Scientist: The target is a phage antirepressor KilAC domain-containing protein from Eubacteriales.

Target sequence: MNQIASSKNSLLVREVAKVISKSNGIIIGEKRLYEKLRVWGLVFKNSTEPKQFAVEKGYLETVEGTRETSTGVFTYRTTRVTGKGQEYILKRLLKEEEEQLSMLS

Starting minibinder sequence: SLSEATMRFLRTLNTILNFLERRKKKSPRFRRLERRLRRLERELRRGGLSPAEQRAIREEMMDIIQEMIDVNEQ

In silico complex, binder last:
């Protein structure tokens, strides 16, 4: 599988979900994390494609690759989360935890 | 003891700190912020605070995290 170079320390969205789940006791899978990314305006609805805002801020990137098959060369695009994006996601999740705590009072 | 929601807040905070601490070298400002953050974490874990006091501490902790993120981007 051929991939165009991605930024240093980038992760797939599912890899970010695993890190979050292992590190802080929040069980979040790839689907739920994408739902949050869509709600936060980083990804198009019903898609894994980053919005322009997320790319411009350096939170998400798209890595293109090619695969040769018997019928031709196909391109594919994969969404990755930059180091800056990982910090942003974790900060947003922390803010959501604070909002939940406020509703308990 | 701490509620599950408060425990998740503190675990998420620790995850952010682990990401931020991966920098090769930390400035004196970053280290000062980290020490203050750890002190506030200990205050929350100690208990005995009113809901308003706990909220004020959590809000201060979020401000410190943002400042640490900003320092890391320089």
């Amino acid at each position: 599988m051929n991939q165009i170079a991605s930024s240093k320390n980038s992760l797939l969205v599912r890899e970010v979900a695993k890190v979050i789940s292992k590190s802080n006791g929040i069980i979040i899978g790839e689907k739920r994390l994408y739902e949050k990314l869509r709600v936060w305006g980083l990804v198009f609805k019903n898609s894994t494609e980053p919005k322009q805002f997320a790319v411009e801020k350096g939170y998400l990137e798209t890595v293109e690759g090619t695969r040769e098959t018997s019928t031709g060369v196909f391109t594919y695009r994969t969404t990755r989360v930059t180091g800056k994006g990982q910090e942003y996601i974790l900060k947003r999740l922390l803010k959501e935890e604070e909002e939940q705590l406020s509703m308990l009072s | 003891s701490l509620s599950e929601a408060t425990m998740r807040f503190l675990r998420t905070l620790n995850t952010i700190l682990n990401f931020l601490e991966r920098r090769k070298k930390k400035s004196p400002r970053f280290r000062r912020l980290e020490r203050r953050l750890r002190r506030l974490e200990r205050e929350l874990r100690r208990g005995g605070l009113s809901p308003a006091e706990q909220r004020a501490i959590r809000e201060e902790m979020m401000d410190i995290i943002q400042e640490m993120i900003d320092v890391n981007e320089q």

All structures and outcomes here are model predictions, and none has been checked by experiment.

The first trial is M62->E, in the binder's third helix. What does the methionine touch, and how does the mutation fare?

Colleague: The model cannot place the starting design reliably on the target, so M62 has no contacts to name. The variant ranks worse. Its position is just as uncertain, which leaves no structural explanation for the drop.

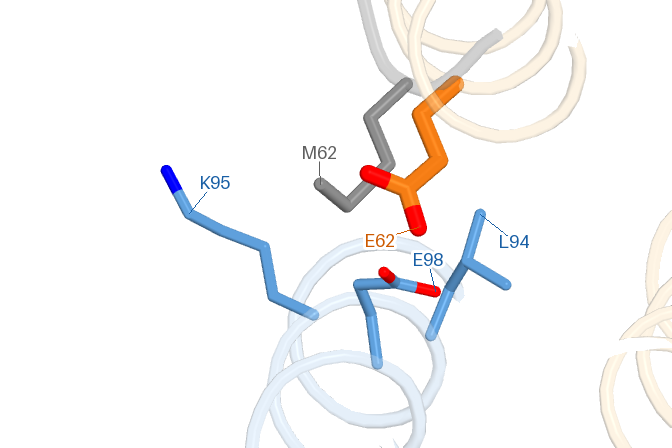
M62->E near target L94, K95 and E98, with the old side chain in gray, the new one in orange and target residues in blue. Each close-up shows one of several predicted models, with close polar atoms joined by dashes; the description keeps to bonds found in a majority of the models.

Scientist: What about R55->L, in the same helix?

Colleague: R55 has no dependable partners either. Trading its positive charge for a hydrophobic side chain is computed to be unfavorable. The binder still has no settled placement, so the cause is unclear.

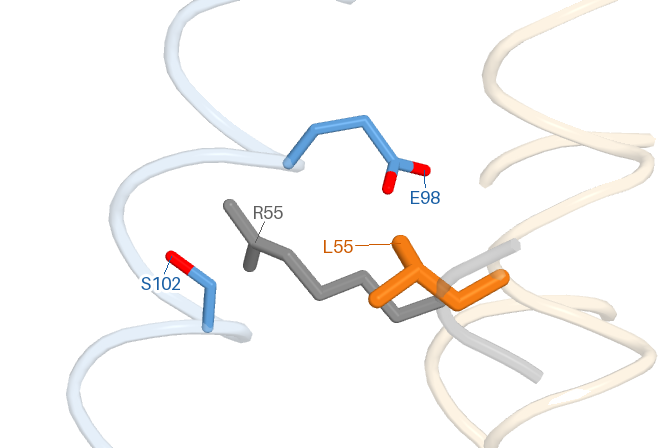
R55->L beside target E98 and S102.

Scientist: And R8->F, in the binder's first helix?

Colleague: What R8 touches is likewise unknown at this stage. With an aromatic ring there, the design is less likely to bind, by the model, and no clear interface emerges to explain why. The starting design remains the current lead.

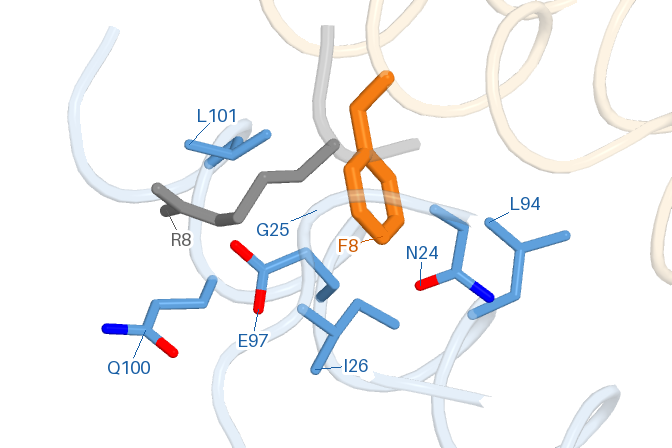
R8->F with nearby target residues, including I26, E97 and L101.

Scientist: What does T12->V do, a helical turn further along?

Colleague: T12, too, has no contacts that can be trusted. This variant ranks far better and becomes the current lead, and the model now places it with confidence. V12 rests against target L93 and L94, while a backbone hydrogen bond links it to target N24. Valine has nearly the shape of threonine, with a methyl in place of the hydroxyl. That probably spares the cost of burying a polar group against the leucines.

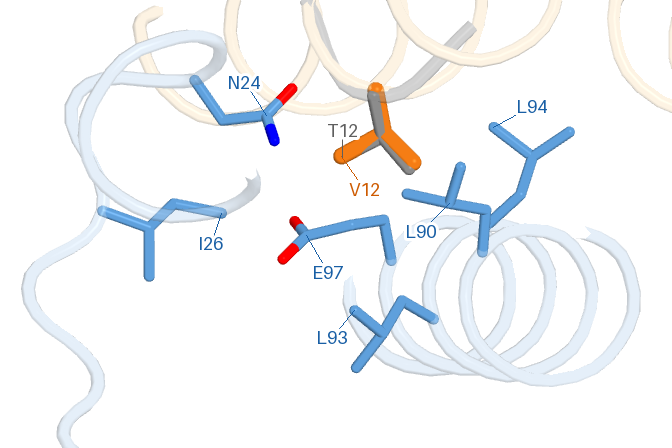
T12->V among target residues including N24, L93 and L94.

Scientist: With V12 carried forward, how does F19->T fare?

Colleague: F19, further along the first helix, lies against target Q86 and E87. The mutation is computed to be strongly unfavorable. T19 only grazes target E87 and L90. Elsewhere, binder R11 and V12 pick up target G25 and I26, respectively, while binder L13 loses target L94. A small polar side chain may cover this patch poorly and let the helix shift.

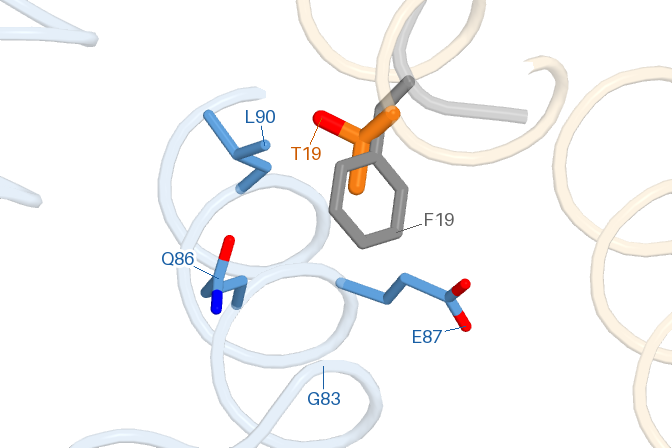
F19->T near target G83, Q86, E87 and L90.

Scientist: What happens with F9->K?

Colleague: The F9 ring, also on the first helix, nestles among target L94, E97, E98 and L101. Lysine makes the design much less likely to bind, by the model, and its placement becomes uncertain. A positive charge might seem suited to the glutamates, but it apparently cannot replace a broad ring against the leucines.

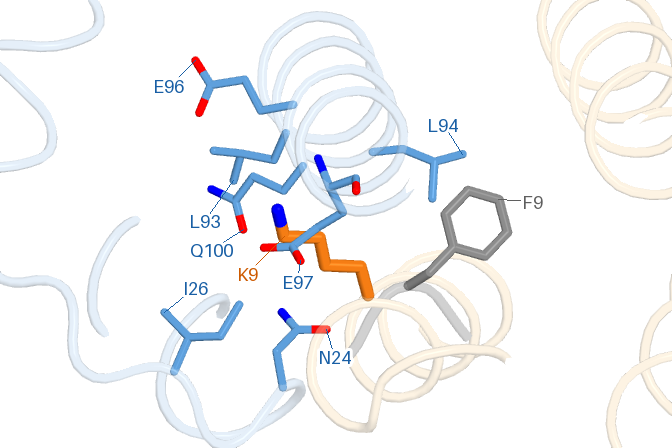
F9->K laid onto the current lead's pose, with target residues including L93, L94 and E97.

Scientist: Back at binder position 8, what about R8->G?

Colleague: In the current lead, R8 forms a salt bridge with target E97. The glycine variant ranks far worse, and the model no longer settles on how it docks. Glycine removes the charge and tends to destabilize helices. Since phenylalanine also did worse, albeit in the starting design, the lost charge is a plausible common cause.

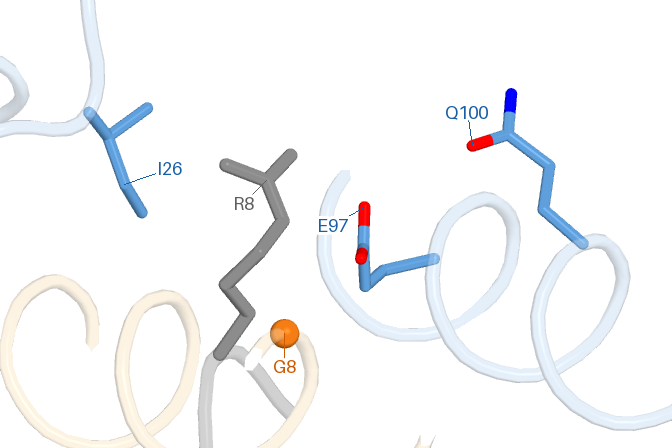
R8->G near target I26, E97 and Q100.

Scientist: How does I16->D turn out?

Colleague: I16 sits on the first helix against target L90 and L94. Aspartate is computed to be highly unfavorable, leaving no reliable binding arrangement. A carboxylate pressed against leucines would give up water without gaining a polar partner, which is the likely problem.

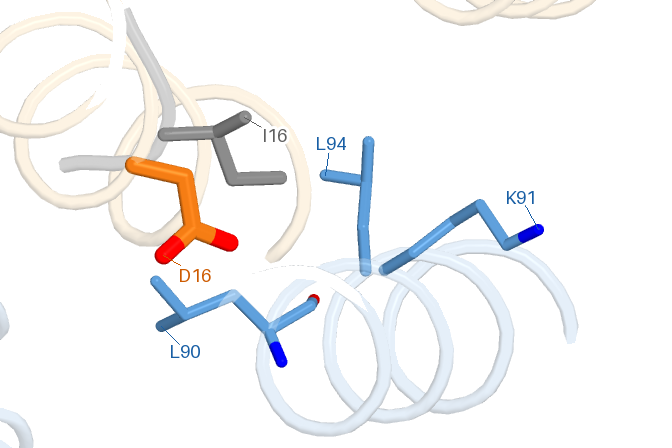
I16->D laid onto the current lead's pose, beside target L90, K91 and L94.

Scientist: And R55->K, on the third helix?

Colleague: R55 makes only glancing contact with target E98 and S102. The ranking is essentially unchanged, so the current lead keeps arginine. K55 does form a salt bridge with E98 and a hydrogen bond to S102, but such bonds may add little where they compete with water. Either positive residue seems acceptable, whereas leucine did worse in the starting design.

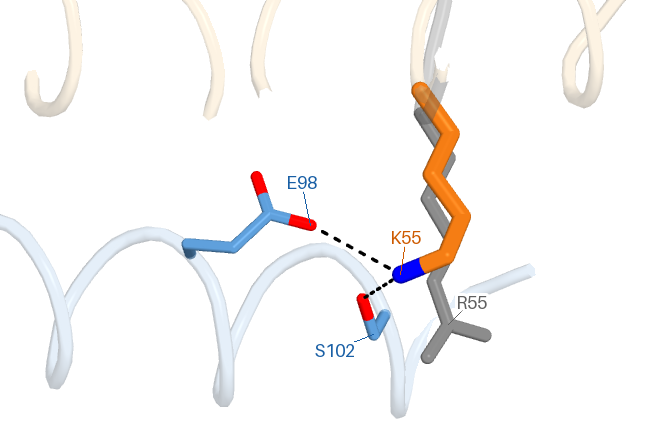
R55->K beside target E98 and S102.

Scientist: What comes of F9->W?

Colleague: This again replaces the ring that meets target L94, E97, E98 and L101. The mutation is computed to be about neutral and is not kept. W9 holds those contacts and adds a hydrogen bond to E98. Meanwhile, binder R58 stops resting against E98, and binder E59 is no longer close to that like charge. These shifts may offset one another, with an aromatic face preserving the main contact.

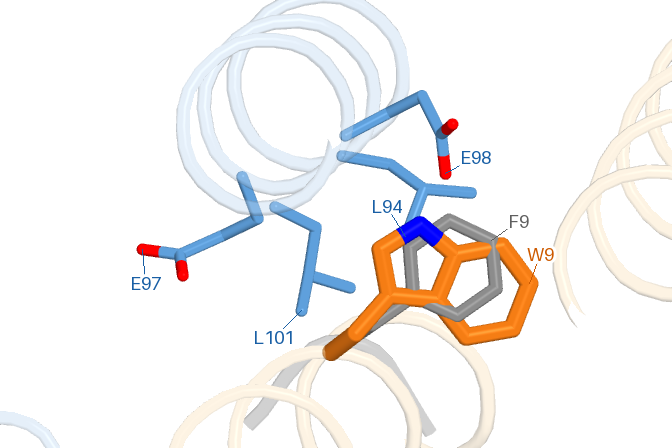
F9->W among target L94, E97, E98 and L101.

Scientist: How about F19->K?

Colleague: Starting again from the phenylalanine against target Q86 and E87, this variant is far less likely to bind, by the model. K19 hydrogen-bonds to Q86 and lies along Q86 and L90, but no salt bridge with E87 appears. Together with threonine, it suggests that a polar group suits this position poorly, even when it finds a partner.

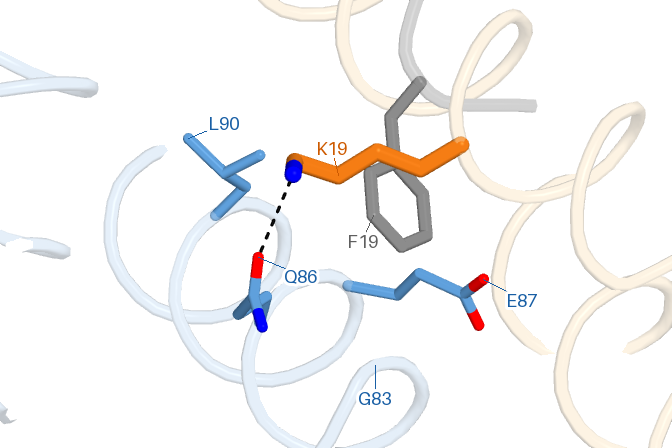
F19->K near target G83, Q86, E87 and L90.

Scientist: What does A5->I do, near the start of the first helix?

Colleague: The alanine's methyl touches target L101. With isoleucine, the design ranks much worse. I5 keeps L101 and also reaches target L104, so the contacts do not explain the loss. Its branched bulk may crowd the interface or suit the helix less well than alanine.

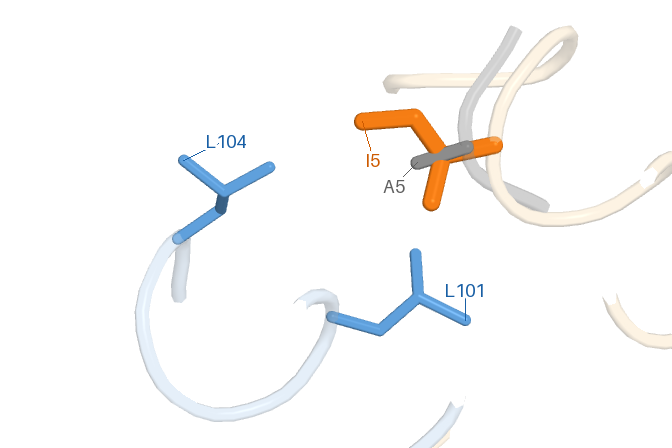
A5->I beside target L101 and L104.

Scientist: And F9->M?

Colleague: Methionine takes the place of the ring among target L94, E97, E98 and L101. That is computed to be very unfavorable, and the model loses confidence in where the binder sits. Hydrophobicity alone seems insufficient here. Phenylalanine and tryptophan offer a broad, rigid surface that the flexible chains of methionine and lysine lack.

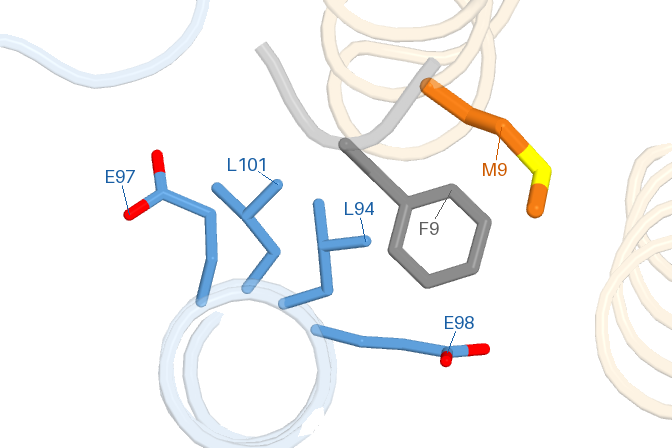
F9->M among target L94, E97, E98 and L101.

Scientist: What is the result of F19->I?

Colleague: Isoleucine replaces the ring lying on target Q86 and E87. The design ranks about level with the current lead, which retains F19. I19 merely brushes target Q86, E87 and L90, so close packing is apparently not essential. Given the threonine and lysine results, a sizable nonpolar side chain seems to be what matters.

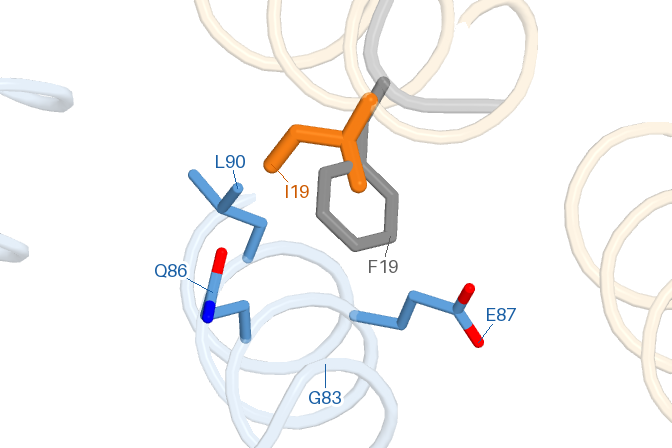
F19->I near target G83, Q86, E87 and L90.

Scientist: How does I16->L compare?

Colleague: The isoleucine is in contact with target L90 and L94. Leucine makes the design more likely to bind, by the model, and this becomes the current lead. L16 keeps L90 but trades L94 for target E87 and K91. It stays hydrophobic, unlike aspartate, and branches further from the backbone than isoleucine. That may fit the carbon portions of those charged side chains better, and leucine also favors helices.

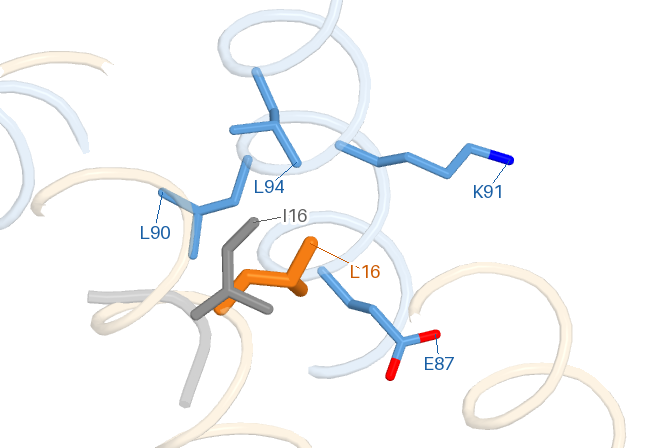
I16->L among target E87, L90, K91 and L94.

Scientist: With V12 and L16 in place, what about E73->H?

Colleague: E73, at the end of the binder's third helix, is close to target E87, another negative charge. The change is computed to make no real difference, and E73 stays. H73 replaces the like-charge pairing with a hydrogen bond to E87. Water and the mobility of a chain end may soften both interactions.

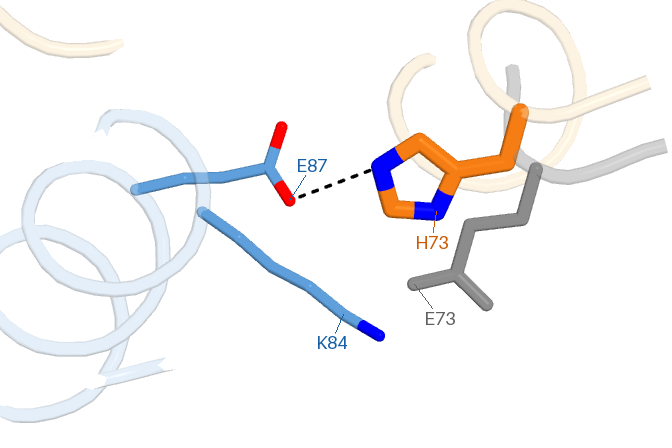
E73->H near target K84 and E87.

Scientist: And Q66->D, also on the third helix?

Colleague: Q66 hydrogen-bonds to target K91. The variant is about as likely to bind as the current lead, by the model, and is not carried forward. D66 forms a salt bridge with K91, and binder R23 gains contact with target G83. Exchanging one polar link for another may yield little, especially as aspartate is a poorer helix former.

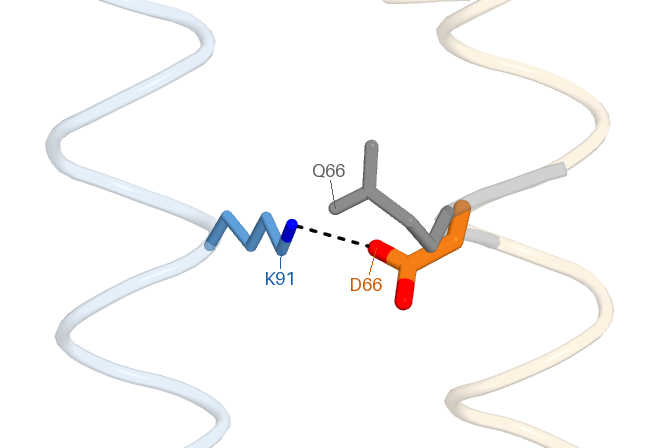
Q66->D beside target K91.

Scientist: Which design is best overall?

Colleague: The one carrying T12->V + I16->L. It ranks far better than the start and has a confidently predicted interface.

Final sequence: SLSEATMRFLRVLNTLLNFLERRKKKSPRFRRLERRLRRLERELRRGGLSPAEQRAIREEMMDIIQEMIDVNEQ

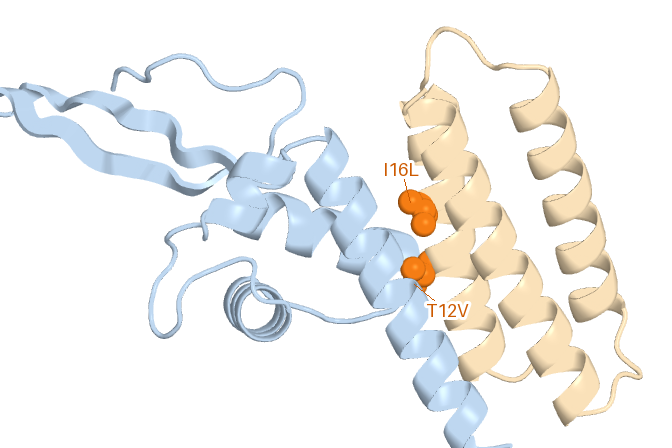
The final complex, with the target in pale blue, the binder in pale orange and the side chains changed from the start as orange spheres.

Scientist: So what does this target want from a binder?

Colleague: The predictions favor a nonpolar helical face laid along target L90, L93, L94 and L101. On the binder, that means valine rather than threonine at 12, leucine at 16, an aromatic ring at 9 and a sizable hydrophobic residue at 19, either phenylalanine or isoleucine. Alanine is preferred over isoleucine at 5, and arginine at 8 supplies a salt bridge to target E97. Binder R11, V12 and T15 also hydrogen-bond with target N24, though no trial isolates the value of those bonds.

The binder's third helix adds M62 against target L94 and E98, and I69 against target E87 and K91. Its polar positions look more forgiving: arginine or lysine at 55, glutamine or aspartate at 66, and glutamate or histidine at 73. The new hydrogen bonds and salt bridges tried there bring no clear predicted gain.

The predictions argue against the polar or charged replacements tried at binder positions 9, 16 and 19, a flexible chain at 9, branched bulk at 5 and losing the arginine at 8. Glutamate at 62 and leucine at 55 are also disfavored, though those results come from a design the model could not place.